The target is large ribosomal subunit protein uL11 from Bifidobacterium longum: MAPKKKVSALIKLQIQAGKANPAPPLGPALGSHGVNIMDFCKAYNAQTQDKMGQVIPVEITVYEDRSFTFVLKTPPAAALLKKAAGVEKGTENPLTHKVGSVTKAQVREIAEIKMEDLSARDIEAGMKIIEGTARSMGITVTD

The starting design is a 65-residue minibinder: PTIEELFALDYRKMSVEEQREWIRALNRAIREERPSEEDIRFFKDFLRENLKTPELYRIFLEGLQ

Structure prediction before any mutation:
Amino acid sequence: MAPKKKVSALIKLQIQAGKANPAPPLGPALGSHGVNIMDFCKAYNAQTQDKMGQVIPVEITVYEDRSFTFVLKTPPAAALLKKAAGVEKGTENPLTHKVGSVTKAQVREIAEIKMEDLSARDIEAGMKIIEGTARSMGITVTD
Amino acid sequence: PTIEELFALDYRKMSVEEQREWIRALNRAIREERPSEEDIRFFKDFLRENLKTPELYRIFLEGLQ
């Protein structure tokens, strides 16, 4: 592991795979921290070529010498659940207003996608986390 | 201003007239910095969808000559 440089900023964005470009908000967010915007766009697009069609969260670490690294994250669980259930938004009152449903198989698929971001020890624990998120947004889990 | 400095500005908050001036500045920066043809194609692709009017995009294209 190379010696760590001092971190100057952490930038969190959501970018379509292969579609990073200098248009706002990306250009201004990176430029305000001194990051070379074109260098980031080229690196991000190259690393996400095999994921076209997805919106990928990225965490960009900016160092004091204005260099950067970044880590690709998985989409938020709520976004994956809305897509699987076919709904646009969750409910303000999940106990009385259900907006859609997902199957246990869909929950497992989402948990597998999210495993690298979850604090779960295994897929079953990950599924419980995803099921909790579904309940909080009014999405029922069916067998 | 450099290409990087111009991209650091939030030009979507600019009026049409301000975007026109931003485009002229971008064209000047491109002439000075001479980015690759690949980079110029990349600029063309994203600017087509990100300027307030098609006329602004045409001005950008004309300025590349």

The site has two neighboring parts. One is a proline-rich stretch of the target that includes N21, P22, A23, P24 and P28. The other runs from target G31 through a loop at V35 and N36 into a helix bearing I37, M38 and K42. The binder meets this surface with its first helix, the loop that follows, and its third helix.

All structures and binding outcomes here are computed, and none has been checked by experiment. Each candidate is compared with the parent, meaning the best design so far. Mutations are always in the binder, and target residues are marked as such.

Is L9F predicted to make a better binder? L9 sits in the loop after the first helix and only grazes target P28.

Result: No, it is predicted to be far worse, and the parent stays. The candidate has no reliable placement on the target. A bulky ring may be hard to fit in this loop, though leucine's slight contact does not explain so large a loss.

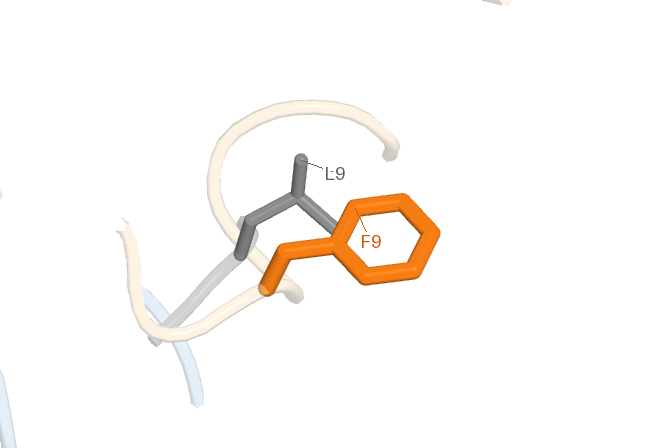
L9F, with the old side chain gray and the new one orange; target residues, blue in the close-ups, are too distant to appear here. Dashes in these pictures mark polar contacts in a single prediction; the text goes by what most predictions agree on, which may be fewer bonds.

Suppose we are deciding whether to order D10M: should it bind better or worse than the parent? D10, in the same loop, rests against target P24 and P28.

Result: Much worse; predicted binding drops sharply, and no convincing bound arrangement emerges. A greasy side chain might seem a good partner for prolines, but methionine may be too long for this spot.

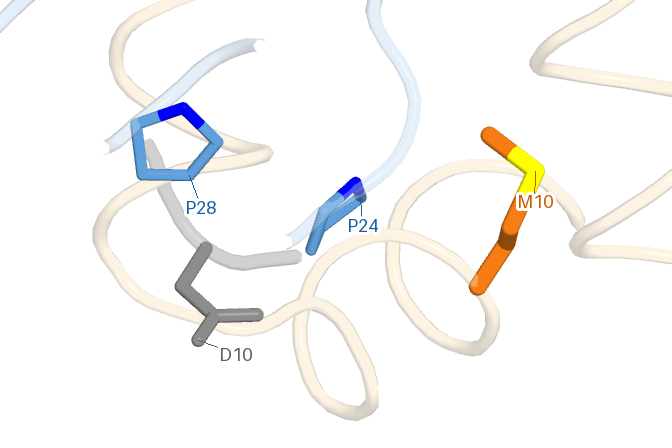
D10M laid onto the parent's pose, beside target P24 and P28.

Might D39R+F43N be expected to bind more poorly? Both positions are in the third helix, where D39 forms a salt bridge with target K42 and F43 lies against target M38.

Result: Yes, far poorer binding is expected, and the binder's position becomes uncertain. Arginine would put a positive charge near a lysine, while asparagine would take hydrophobic cover from a methionine. Either could hurt, and this pair cannot separate them.

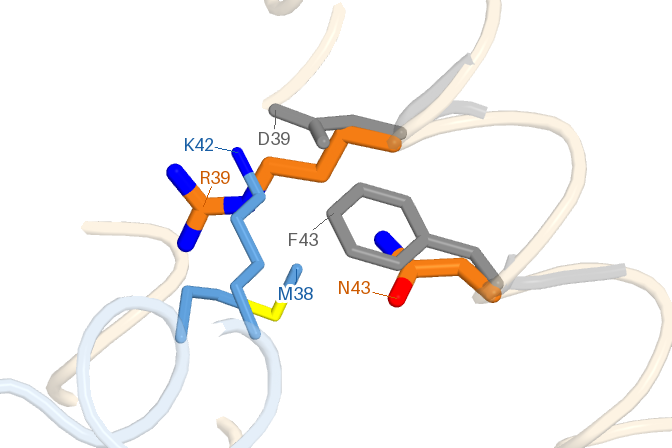
D39R+F43N laid onto the parent's pose, with target M38 and K42.

How does predicted affinity change with F42Y? Binder F42, in the third helix, nestles against target N21, P22 and M38.

Result: Predicted affinity falls, and the complex is not modelled with confidence. Tyrosine adds only a hydroxyl, which suggests that extra length or polarity at the ring's tip is unwelcome.

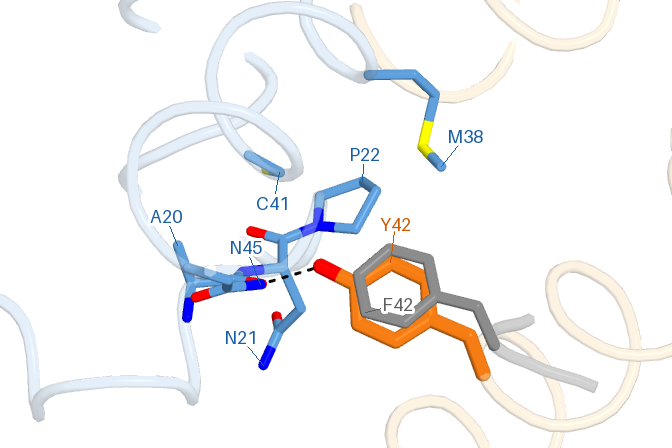
F42Y among target A20, N21, P22, M38, C41 and N45.

What does E4N do to the interaction? E4, in the first helix, contacts target N36 and I37 and hydrogen bonds to the backbone of target I37 and M38.

Result: It tightens the predicted interaction, and this candidate becomes the parent. N4 hydrogen bonds to the backbone of target V35 and I37 while still leaning on I37. Elsewhere, binder D39 picks up target M38, and binder N50 lets go of target A23. Asparagine's short amide can both donate and accept hydrogen bonds, which probably matches this backbone better than glutamate's acceptor-only carboxylate.

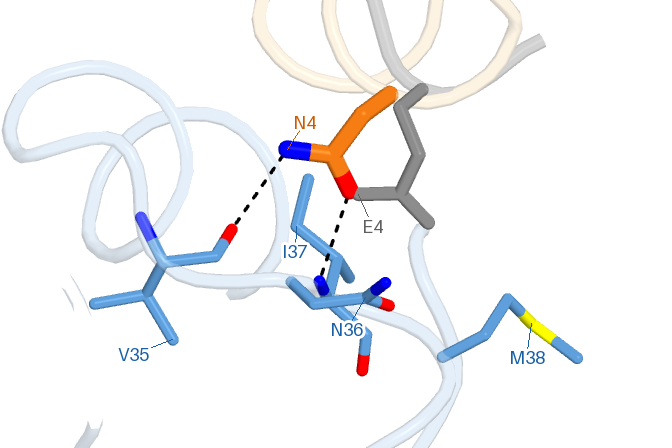
E4N beside target V35, N36, I37 and M38.

With N4 in place, is F42Y predicted to be the better binder? In this parent, F42 touches target N21, P22, M38 and C41.

Result: No, it is again predicted to be worse. Y42 keeps target N21, P22 and M38, loses C41, and hydrogen bonds to target N45 and the backbone of target A20 and N21. Those bonds may not repay the cost of fitting the hydroxyl in and stripping away its water.

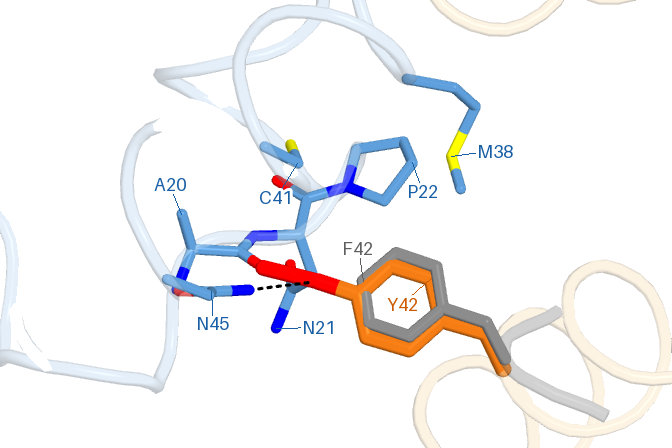
F42Y in the N4 parent, with target A20, N21, P22, M38, C41 and N45.

If we ordered F7R, should we expect better or worse binding? F7, in the first helix, lies against target P22.

Result: Far worse; predicted binding drops, with no dependable docking arrangement. Aromatic rings pair well with proline, and a flexible, charged arginine is probably a poor substitute on this nonpolar patch.

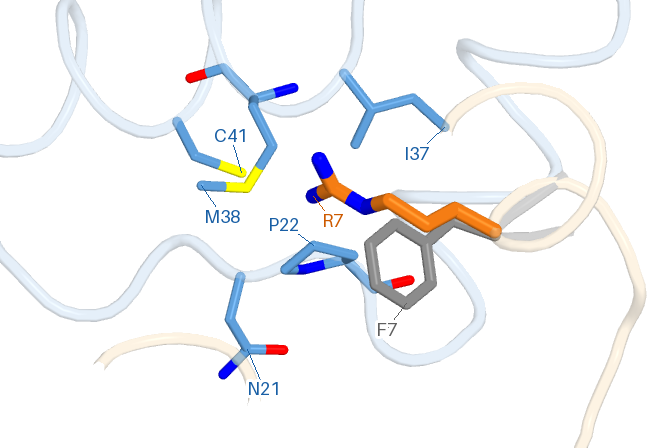
F7R laid onto the parent's pose, near target N21, P22, I37, M38 and C41.

Might L9R+R12W be expected to weaken binding? In the binder's loop, L9 just brushes target P24 and P28, while R12 rests on target P24.

Result: Yes, much poorer binding is expected. W12 reaches target P24 and P28, but R9 finds no lasting partner. Binder D10 and Y11 both lose target P24, and binder D39 loses target M38. The loop may shift to accommodate the new side chains, although neither mutation can be blamed alone.

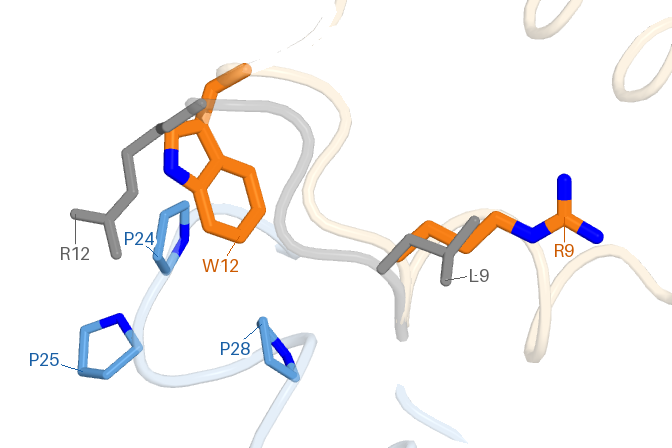
L9R+R12W with target P24, P25 and P28.

What happens to predicted affinity with F42I+F46A? These rings sit a turn apart on the third helix, F42 against target N21, P22, M38 and C41, and F46 against target N21, P22 and A23.

Result: Predicted affinity rises greatly, and both mutations join E4N in the parent. I42 holds target N21 and M38, A46 touches the same residues as the ring it replaces, and binder F43 now reaches target P22. Smaller side chains plausibly let the helix settle more snugly against the target's loop. The credit belongs to the pair, since neither mutation is tried alone.

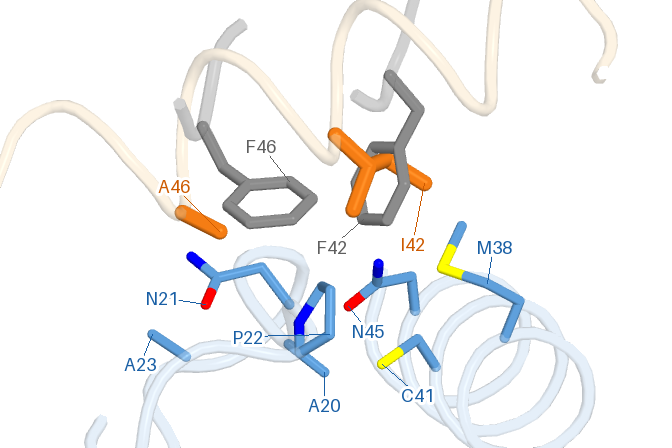
F42I+F46A facing target A20, N21, P22, A23, M38, C41 and N45.

What does N4I do to the interaction? N4 lies against target I37 and hydrogen bonds to the backbone of target V35 and I37.

Result: It loosens the predicted interaction severely. I4 touches only target N36. Its side chain cannot hydrogen bond, so losing the grip on the target's backbone is the likely cause.

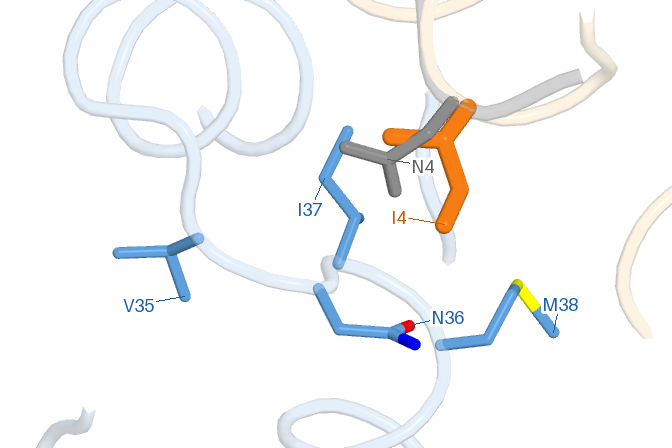
N4I beside target V35, N36, I37 and M38.

Is I42M predicted to improve on the parent? Binder I42 contacts target N21 and M38.

Result: No, it is predicted to be comparable, so isoleucine stays. M42 keeps target M38 and trades target N21 for C41 and K42. With alanine at binder position 46, either aliphatic side chain seems to fill the space adequately.

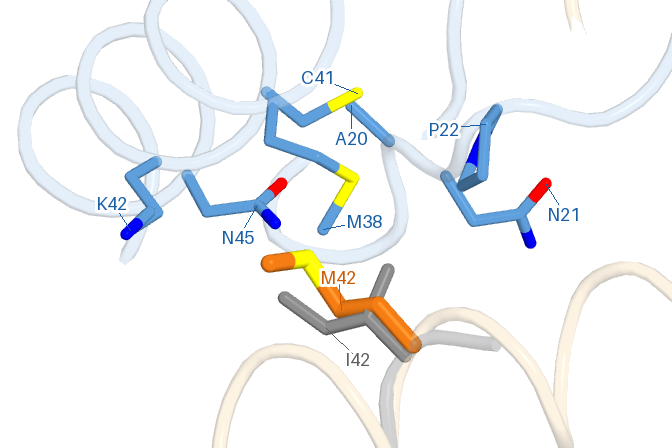
I42M with nearby target residues, including N21, M38, C41 and K42.

Thinking of ordering D39W, would we expect it to bind better or worse? D39 touches target M38 and makes the salt bridge to target K42.

Result: Worse; predicted binding drops. W39 spreads over target M38, C41 and K42, but the salt bridge is gone. Although binder N4 gains target N36, binder Y11, I42 and A46 lose target A23, M38 and P22, respectively. The large ring seems to give up a charge pair and disturb the fit elsewhere.

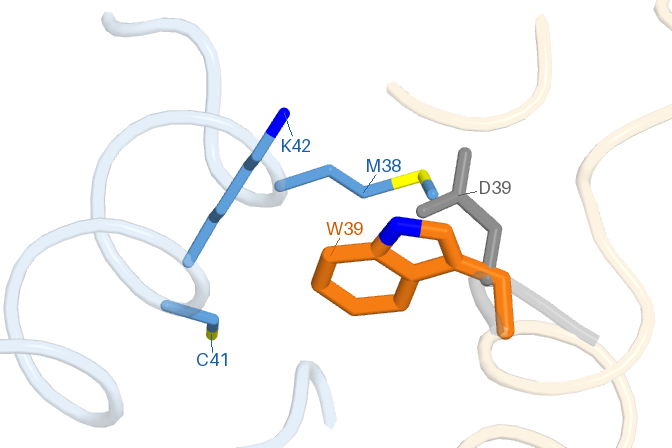
D39W against target M38, C41 and K42.

Might D10A be expected to bind more poorly? In this parent, loop residue D10 rests on target P24.

Result: No, binding should be similar, and the parent is kept. A10 only skims target P24 and P28. The acid therefore looks dispensable, and the earlier loss with methionine may reflect its size, though that candidate has a different parent.

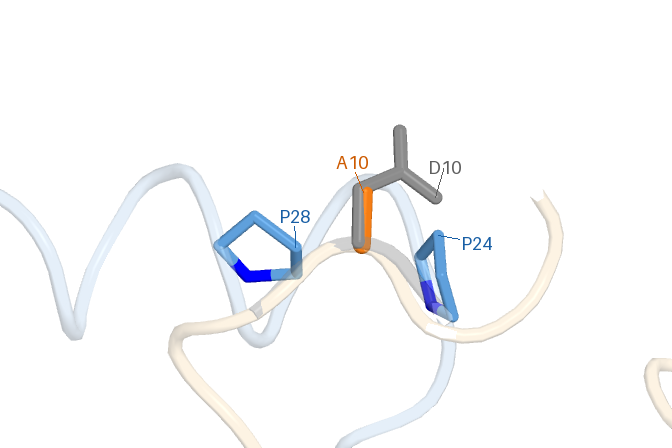
D10A beside target P24 and P28.

How does predicted affinity respond to N4Y? The parent's N4 bonds to the backbone of target V35 and I37 and sits against I37.

Result: Predicted affinity falls steeply. Y4 hydrogen bonds to the backbone of target G31 and G34 instead, touching both along with target I37. Its polar group lies much farther out than asparagine's, and bonds in this new location apparently cannot replace the original ones.

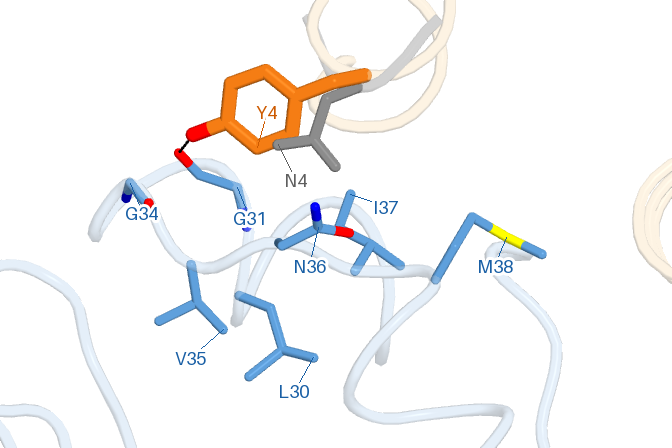
N4Y with nearby target residues, including G31, G34, V35 and I37.

What does R12I do to the interaction? R12, in the binder's loop, leans on target P24.

Result: Nothing notable; the predicted interaction holds, and the parent stays. I12 also rests on target P24, suggesting that this contact needs some hydrocarbon surface more than a positive charge.

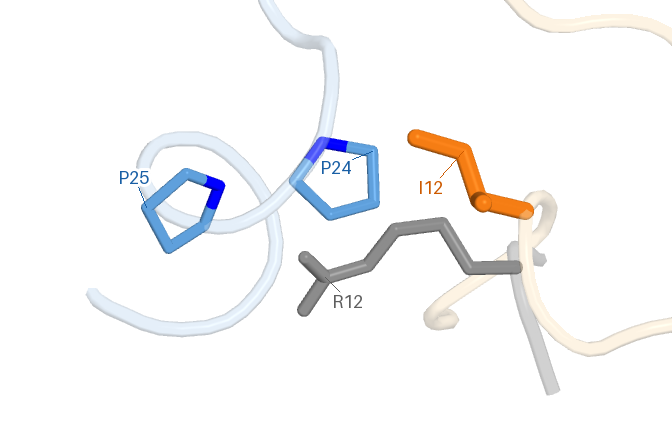
R12I next to target P24 and P25.

Is L9N predicted to be the better binder? Loop residue L9 makes only glancing contact with target P28.

Result: No, it is predicted to be comparable, and leucine is retained. N9 touches target P28 just as lightly. The position seems not to need hydrophobicity, so bulk may be the trouble with phenylalanine.

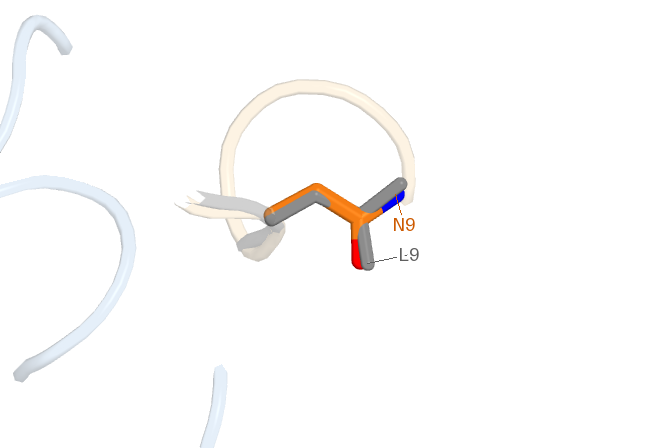
L9N, with no target residue near enough to be drawn.

The best design of the series carries E4N+F42I+F46A and has a confidently modelled interface, with far better predicted binding than the start: PTINELFALDYRKMSVEEQREWIRALNRAIREERPSEEDIRIFKDALRENLKTPELYRIFLEGLQ

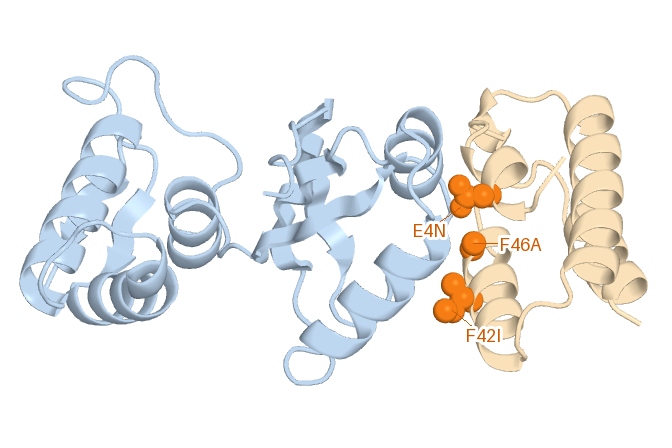
The whole complex, with the target pale blue, the binder pale orange, and the side chains changed by E4N+F42I+F46A as orange spheres.

So what does this target want from a binder? At binder position 4, the predictions favor a short amide that hydrogen bonds to the backbone of target V35 and I37. Around target P22 and M38, they favor nonpolar cover: keep binder F7 and F43, though F43 is only ever changed alongside D39. They also favor isoleucine or methionine at binder position 42 together with alanine at 46, and aspartate at 39 to pair with target K42.

The binder's loop, lying by target P24 and P28, is more forgiving, with L9N, D10A and R12I each predicted to change little. The predictions argue against a charge in place of F7 and against isoleucine at position 4. Above all, they disfavor added bulk, such as phenylalanine at 9, methionine at 10, tryptophan at 39, or tyrosine at 4 or 42, even where the larger side chain makes new contacts.